Engineer: The target is a sigma factor from Eubacteriales, possibly just one domain of it: MGYSQSALVEGIKNKDVLAYEYMINKYTKTIYCLAYNILCQSLNREDIEECVSDVFLDAWVKINDFDQEKGNFRTWLLILTKCKALIYKRKKVLQMLLLSKD

The starting binder is this nanobody: QVQLVESGGGLVQAGGSLRLSCAASGATSGIRYMTWFRQAPGKEREFVAAVGRRGTITTYLPSVKGRFTISRDNAKNTVYLQMSSLKPEDTAVYYCGGRVFDSGPYNGFKTYWGQGTQVTVSS

A model of the two together, with the target as the first chain:
């Protein structure tokens, strides 16, 4: 039951939807916690959920950038999460600045 | 449960346009993030476009950016993919996906998939 890391990574490389869904189910709590810690004072729950969804799409698109010899998949997802969350935070700050000038 | 039904596919000449629709039914108020994927014969399935619930956050496959527009009409529970300047390499089955948080993010996403709609672009 479930995937080993190598089987999961290979499934995502092959664009297997079941591997994608497994990744989401296994890692959503971990990724949401990190995104929440970065974004909770800037964005509402709905926006944080969208950021988390974008992280999984980034993983799907960028899976060929992941090198199993250099690290583990969980850590790679957390790196993607930090990058995406910071982008969302920066966009919100800009939006708030634009609204305050009106 | 959520059901997703794609429509709007068909045969079109290169340079032409099509509008795909993905109608959602059931417990649709929880759908936060909608996607389009496609799969051409003999090719890997690839991401095409995604849109957040409010419609303001969109992401596109680079090769379709500027030609395809994803949008959603929350009153109709429908997501659209407006495709223009179509090329033969856009020929594929297009699948709609919807993502719902099941009782919150700590219980995971539930992902729903449609059956697909065929798009064929002739040269």
């Amino acid at each position: 039951m479930g995937y080993s890391q190598s089987a999961l990574v290979e499934g995502i490389k092959n664009k297997d939807v079941l591997a994608y869904e497994y990744m989401i189910n296994k890692y959503t709590k971990t990724i949401y916690c990190l995104a929440y810690n970065i974004l909770c004072q800037s964005l509402n729950r709905e926006d944080i959920e969208e950021c988390v969804s974008d992280v999984f799409l980034d993983a799907w698109v960028k899976i060929n950038d992941f090198d199993q010899e250099k690290g583990n998949f969980r850590t790679w997802l957390l790196i993607l999460t930090k990058c995406k969350a910071l982008i969302y935070k920066r966009k919100k700050v800009l939006q708030m600045l634009l609204l305050s000038k009106d | 449960q959520v059901q997703l039904v794609e429509s709007g596919g068909g045969l079109v000449q290169a340079g032409g346009s099509l509008r795909l629709s993905c109608a959602a039914s059931g417990a649709t108020s929880g759908i936060r993030y909608m996607t389009w994927f496609r799969q051409a014969p003999g090719k890997e399935r690839e991401f095409v476009a995604a849109v957040g619930r409010r419609g303001t956050i969109t992401t596109y496959l680079p090769s379709v950016k500027g030609r395809f527009t994803i949008s959603r009409d929350n009153a109709k529970n429908t997501v659209y993919l407006q495709m223009s300047s179509l090329k033969p390499e856009d020929t594929a089955v297009y699948y709609c996906g919807g993502r719902v948080f099941d009782s919150g993010p700590y219980n995971g996403f539930k992902t729903y998939w449609g059956q697909g709609t065929q798009v064929t672009v002739s040269s």

Analyst: All structures and binding effects here are computed, and would need experiments to confirm them.

Engineer: Numbering sequentially along each chain, is the binder's I57Y, F101Y variant stronger or weaker than the start?

Analyst: Weaker, by prediction. In the binder, Ile57 of CDR2 only grazes the target's Glu50, Asp54 and Tyr88, while Phe101 of CDR3 rests against target Glu49. The double tyrosine variant cannot be placed reliably, so contacts don't explain the loss. The start remains the working design.

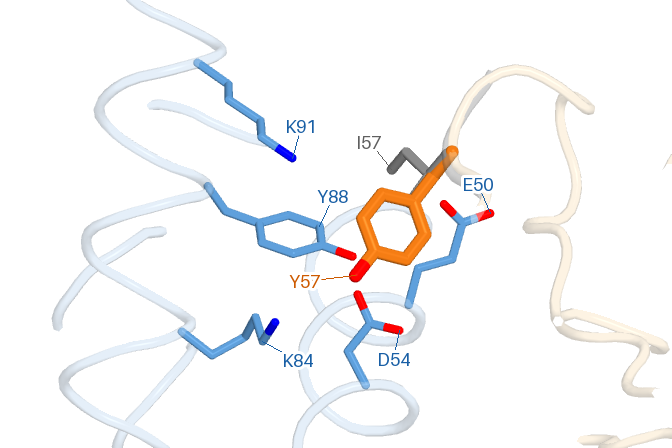
I57Y laid onto the earlier pose, with the old side chain gray, the new one orange, and target residues including Glu50, Asp54 and Tyr88 blue. The close-ups each come from a single predicted structure, whose polar contacts are dashed; the discussion ignores those that don't recur across predictions.

Engineer: What consequence does F109N have for binding?

Analyst: Essentially none is predicted. Phe109 in CDR3 lies against a hydrophobic patch, the target's Ile24, Val52 and Phe56. Polar asparagine seems a poor substitute, but its placement is uncertain and the tie goes unexplained. The mutation isn't kept.

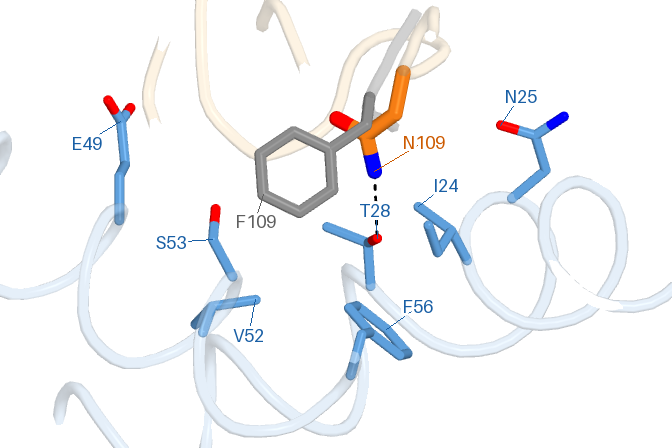
F109N with target Ile24, Val52 and Phe56.

Engineer: I'm thinking about F101L with F109I. Worth it?

Analyst: Probably not; binding is predicted to fall. The CDR3 rings that meet target Glu49 and the hydrophobic patch both become smaller aliphatic groups. No dependable pose emerges to show which change matters, and the working design stands.

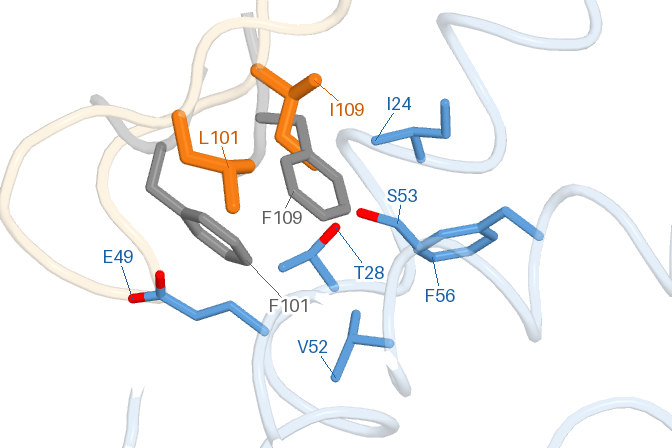
F109I and F101L with target Ile24, Glu49, Val52 and Phe56.

Engineer: Quick check on Y33H with F101I: gain, loss, or wash?

Analyst: A predicted wash, so neither is kept. Tyr33 in CDR1 touches target Ser53 and Leu57 and hydrogen-bonds to Asp54. Histidine retains Leu57 and bonds to target Tyr20 and Ser53 instead, while binder Ile101 still meets target Glu49. The binder's Arg99 and Tyr106 lose hydrogen bonds, so the changes may cancel.

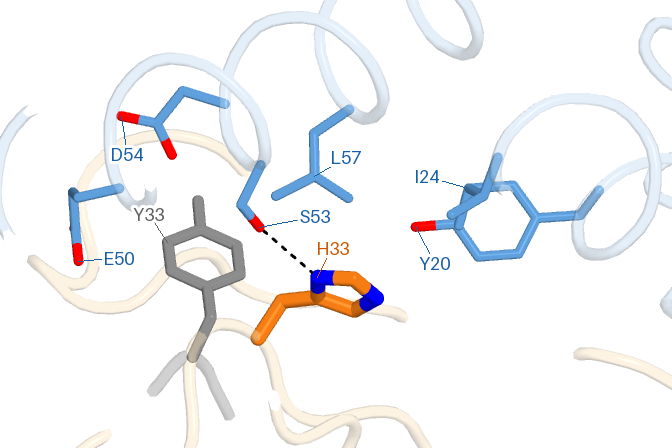
Y33H with target Tyr20, Ser53, Asp54 and Leu57.

Engineer: Is the G52S variant stronger or weaker than the working design?

Analyst: Far stronger in the prediction, and it becomes the working design. Gly52 in CDR2 skims target Glu50, and serine only skims Asp54 and Leu57. But the pose shifts: binder Ile57 settles on target Asp54, and binder Thr59 on target Lys15 and Trp60, although the binder's Arg99 and Tyr106 lose hydrogen bonds. The benefit probably comes from this reseating more than from serine's own contacts.

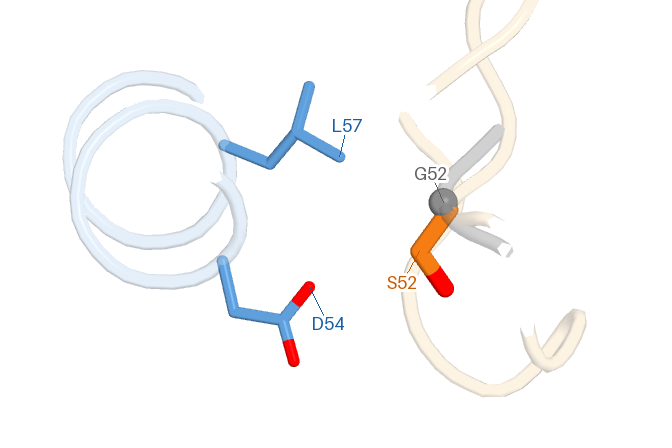
G52S with target Asp54 and Leu57, the old binder laid onto the new pose.

Engineer: What do R54S and I57V together do to binding?

Analyst: Predicted binding weakens, so both are dropped. In CDR2, serine gives up Arg54's salt bridge to target Glu50. Valine, a carbon shorter than isoleucine, keeps target Leu57 but no longer reaches Asp54. Either loss could contribute.

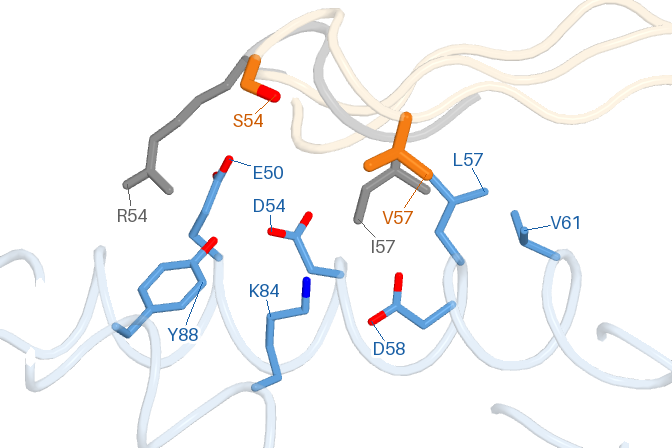
I57V and R54S with target Glu50, Asp54 and Leu57.

Engineer: Would R32S with R99Y be worthwhile?

Analyst: Probably not; weaker binding is expected. Arg32 in CDR1 forms a salt bridge with target Glu49, and Arg99 in CDR3 with target Glu21. Serine merely brushes target Ser53, and tyrosine finds no stable partner. These acidic sites appear to favor positive side chains, and both arginines stay.

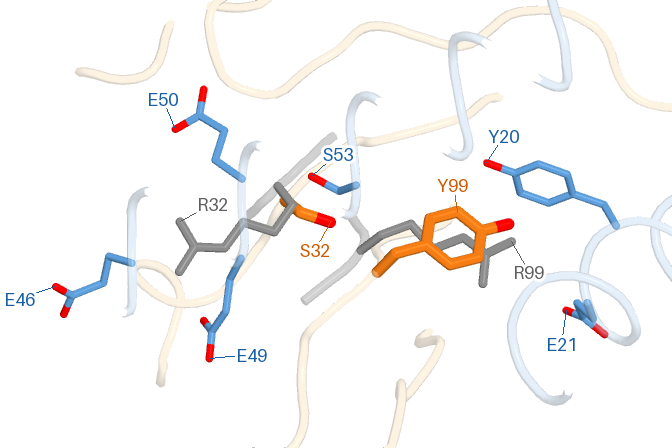
R32S and R99Y with target Glu21, Glu49 and Ser53.

Engineer: Y106F with N107T: gain, loss, or wash?

Analyst: A predicted gain, and both join G52S in the working design. CDR3 position 106 has no lasting target contact before or after. Asn107 has none either, but threonine nestles against target Lys29 and Tyr32, perhaps helped by its methyl group. Binder Tyr33 also gains a hydrogen bond to target Tyr20. Neither mutation can be credited alone.

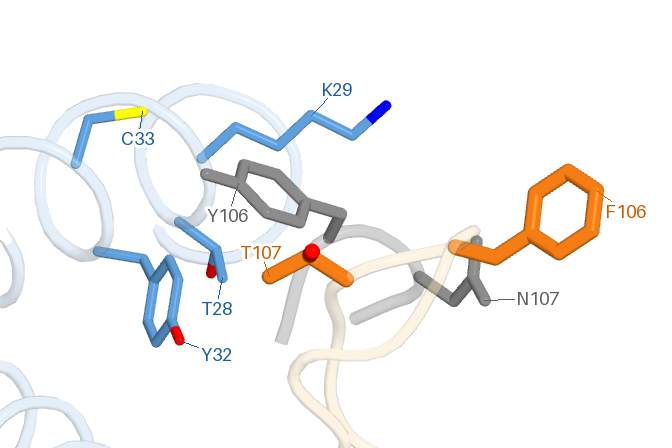
N107T and Y106F with target Lys29 and Tyr32.

Engineer: Is the R32Q, D102Q variant a stronger or weaker binder?

Analyst: Weaker, as modelled, and it is set aside. Glutamine at binder position 32 still touches target Glu50 and Ser53, but loses Glu46 and the Glu49 salt bridge. D102Q removes a CDR3 negative charge near that same Glu49. Any relief from repulsion seems too small to pay for the arginine.

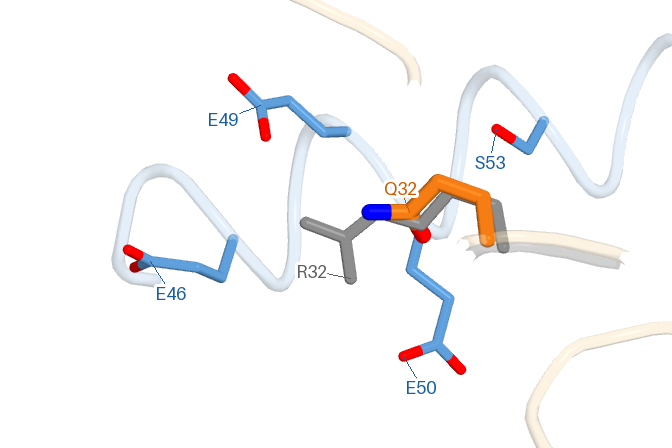
R32Q with target Glu46, Glu49, Glu50 and Ser53.

Engineer: What consequence does R99I alone have?

Analyst: Computed binding becomes far weaker, so Arg99 stays. Isoleucine trades the salt bridge to target Glu21 for contact with Ile24. The pose moves, and binder Thr59 leaves target Lys15 and Trp60. This single mutation suggests that the charge pair helps anchor the whole binder.

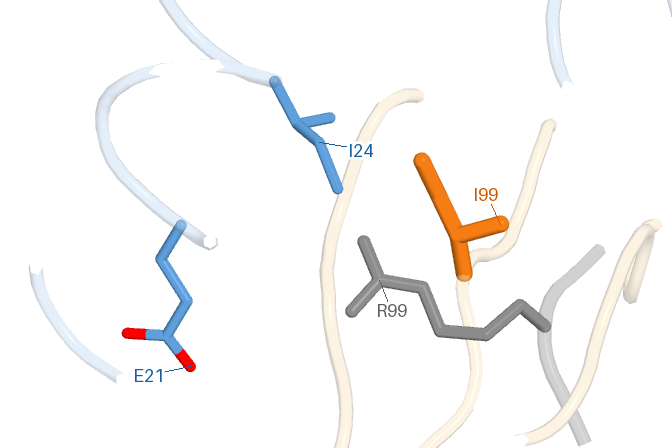
R99I with target Glu21 and Ile24.

Engineer: I'm considering D102Q with S103P. Worth it?

Analyst: Probably not; binding is predicted to drop. Ser103 in CDR3 leans on target Tyr32 and hydrogen-bonds to Arg45 and Glu49, the latter through its backbone too. Proline has neither a hydroxyl nor a backbone NH, and these contacts vanish. That plausibly outweighs removing the repulsion at binder Asp102. Neither is kept.

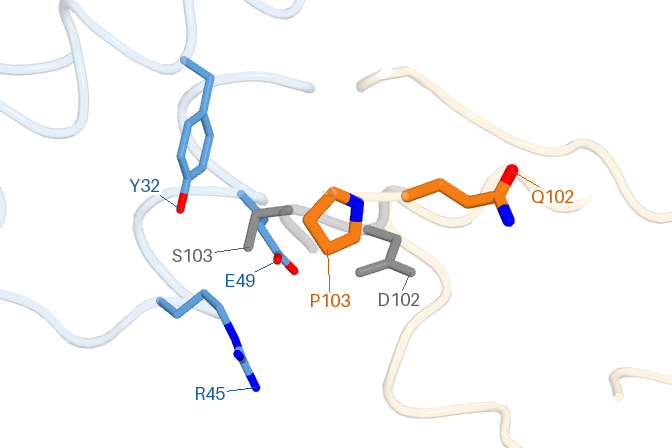
S103P and D102Q with target Tyr32, Arg45 and Glu49.

Engineer: Quick check on R32H with I57V: gain, loss, or wash?

Analyst: A large predicted loss, leaving the working design unchanged. Binder Arg32 spans target Glu46, Glu49, Glu50 and Ser53, while binder Ile57 covers target Asp54 and Leu57. Both replacements are shorter, and histidine is mostly neutral, but without a trustworthy pose those explanations are tentative.

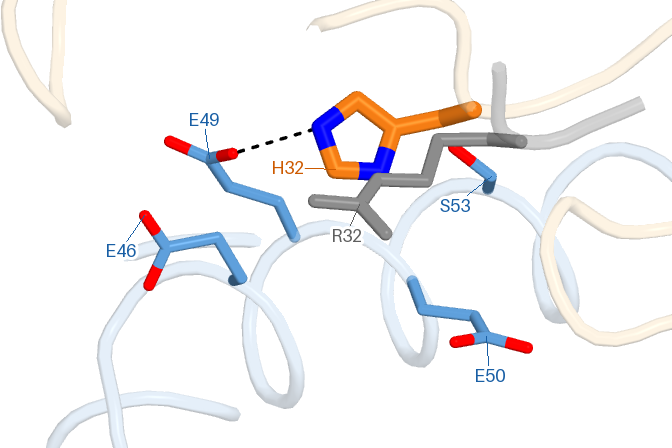
R32H with target Glu46, Glu49, Glu50 and Ser53.

Engineer: Is R32H with F101W stronger or weaker?

Analyst: Far weaker by prediction, so it is discarded. Histidine stays against target Glu49, Glu50 and Ser53 but forms no salt bridge. Tryptophan keeps the phenylalanine's contacts with target Thr28, Tyr32, Glu49 and Val52, adding a hydrogen bond to Glu49's backbone. The missing charge is a likely cost, though the larger ring may contribute.

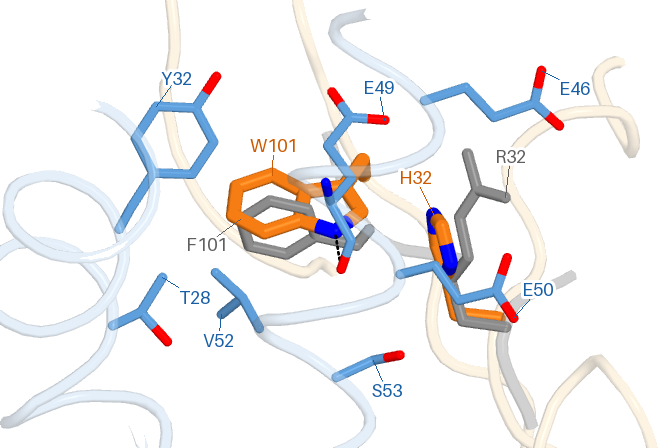
F101W and R32H with target Thr28, Tyr32, Glu49 and Glu50.

Engineer: What happens to binding with R54S and F101W?

Analyst: It is predicted to become far weaker, and the pair is dropped. Serine loses the salt bridge to target Glu50. Tryptophan again occupies the phenylalanine's site and hydrogen-bonds to target Glu49, but binder Arg32 loses its packing against target Glu49 and Glu50. The bulkier ring may disturb its neighbors.

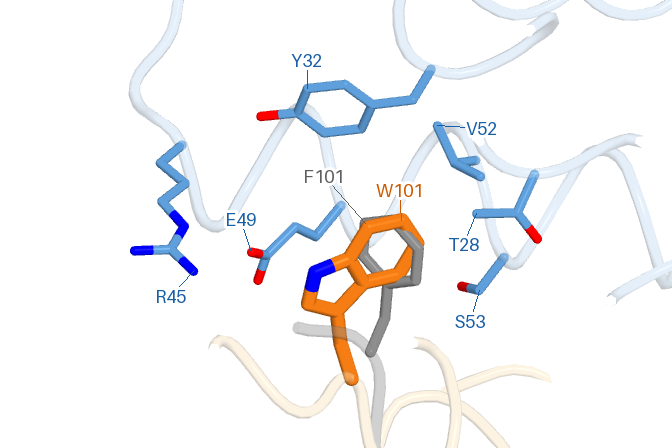
F101W with target Thr28, Tyr32, Glu49 and Val52.

Engineer: Is A50D with F101L worth making?

Analyst: Probably not; a steep fall in binding is predicted. Ala50 in CDR2 lightly touches target Leu57 and Trp60, hydrophobic company that may suit aspartate poorly. Leucine also removes the ring beside target Tyr32 and Val52. The pose is too uncertain to check either idea, and neither mutation stays.

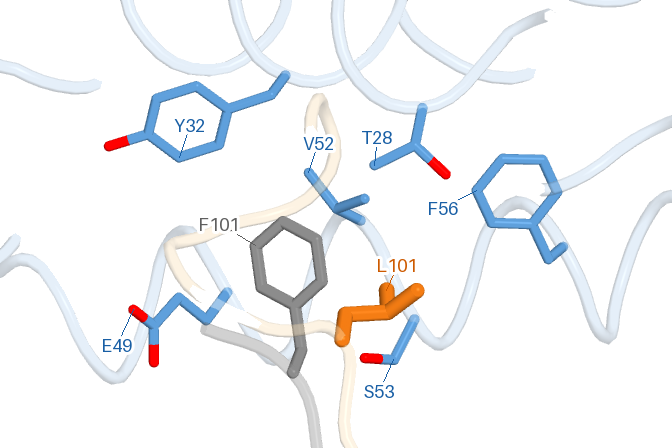
F101L laid onto the earlier pose, with target Thr28, Tyr32, Glu49 and Val52.

Engineer: I57Y with F101L: gain, loss, or wash?

Analyst: A large computed loss, so the working design holds. Tyrosine may be too bulky where isoleucine meets target Asp54 and Leu57, and leucine may fill the phenylalanine's site less well. Again, the variant has no reliable placement to settle it.

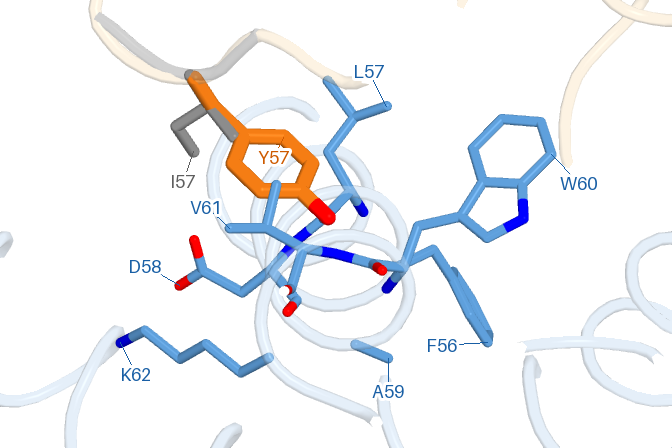
I57Y laid onto the earlier pose, with target Leu57, Asp58, Trp60 and Val61.

Engineer: Is the R54S, G104S variant stronger or weaker?

Analyst: Stronger, as predicted, and both enter the working design. R54S loses the salt bridge to target Glu50, but also removes a positive charge near target Lys91. In CDR3, Ser104 sits against target Arg45, which glycine only grazes. Binder Phe106 takes over target Lys29 and Tyr32 from binder Thr107 and also reaches target Thr28. Since R54S also appears in losing pairs, G104S may drive the gain, but no variant isolates it.

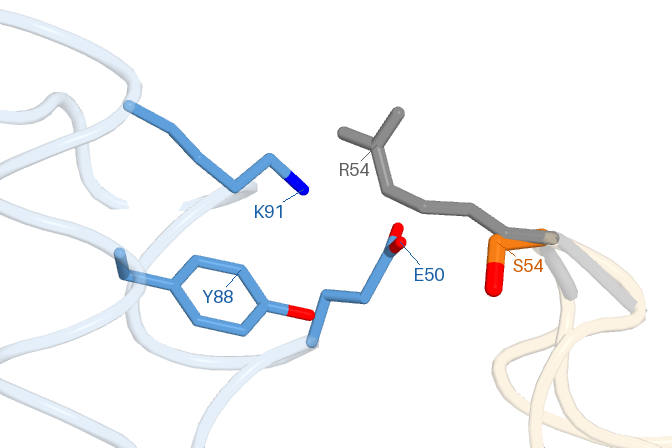
R54S with target Glu50, Tyr88 and Lys91.

Engineer: What consequence do R99I and F109A have?

Analyst: Modelled binding becomes far weaker, and neither is kept. Isoleucine again exchanges the target Glu21 salt bridge for Ile24, and the pose shifts. Binder Phe109 covers target Ile24, Thr28, Ser53 and Phe56, whereas alanine scarcely reaches Ile24 and Asn25. R99I is already very costly alone, so alanine's share is unclear.

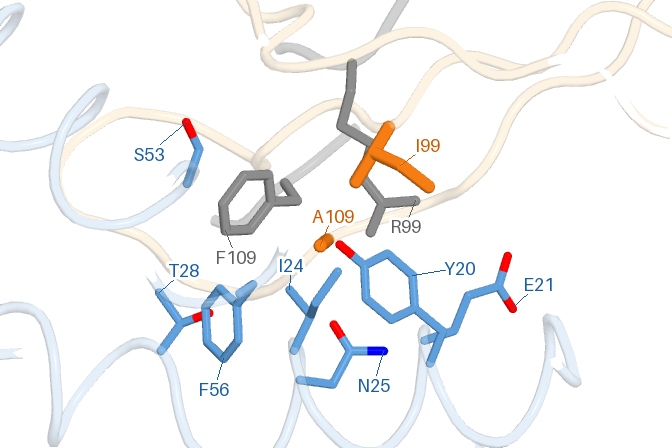
F109A and R99I with target Glu21, Ile24, Thr28 and Phe56.

Engineer: I'm thinking about Y33I with F109A. Worth it?

Analyst: Probably not; binding is predicted to fall sharply. Binder Tyr33 rests on target Leu57, which isoleucine only brushes, and alanine again vacates the patch around target Phe56. Lost aromatic packing is a plausible cause, though F109N's tie in the starting design cautions against blaming position 109 alone. Both are dropped.

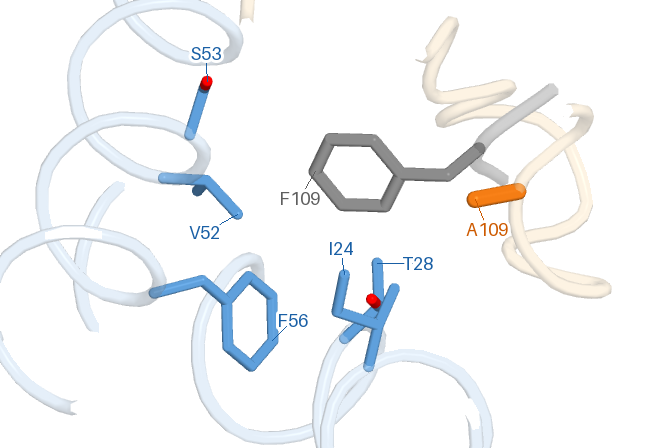
F109A with target Ile24, Thr28, Ser53 and Phe56.

Engineer: Which design comes out best overall?

Analyst: The one carrying G52S, R54S, G104S, Y106F and N107T. It is predicted to bind far better than the start, with a confidently modelled interface: QVQLVESGGGLVQAGGSLRLSCAASGATSGIRYMTWFRQAPGKEREFVAAVSRSGTITTYLPSVKGRFTISRDNAKNTVYLQMSSLKPEDTAVYYCGGRVFDSSPFTGFKTYWGQGTQVTVSS

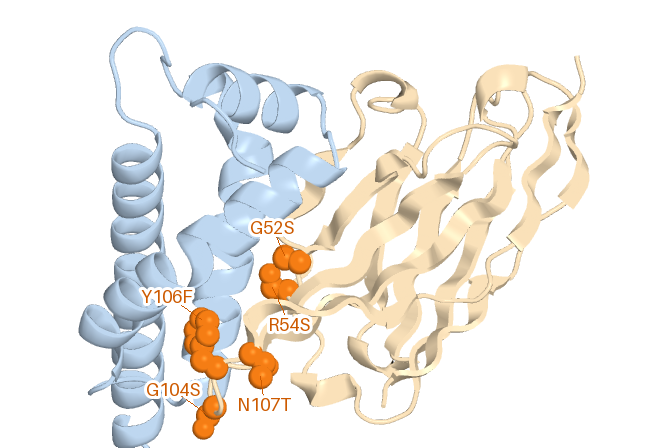
The final complex, with the target pale blue, the binder pale orange and side chains that differ from the start as orange spheres.

Engineer: So what does this target want from a binder?

Analyst: The predictions favor long, positive side chains facing its acidic helices: binder Arg99 at target Glu21, and binder Arg32 at target Glu49. The case for Arg99 is cleanest, while every replacement of Arg32 loses as part of a pair. Binder Arg53 pairs with target Glu50, and the arginine at binder position 54 can go when G104S accompanies the change.

They also favor hydrophobic cover. The binder's Phe101 and Phe106 gather around target Thr28 and Tyr32, its Phe109 lies over target Ile24 and Phe56, and its Tyr33 and Ile57 meet target Leu57. Small polar residues complete the fit. Binder Ser52 supports the pose that brings its Thr59 onto target Lys15 and Trp60, while binder Ser103 and Ser104 engage target Glu49 and Arg45.

The predictions argue against neutralizing binder positions 32 or 99. On the evidence of paired mutations only, they also disfavor proline at 103, aspartate at 50, valine or tyrosine at 57, alanine at 109, and leucine, tyrosine or tryptophan at 101.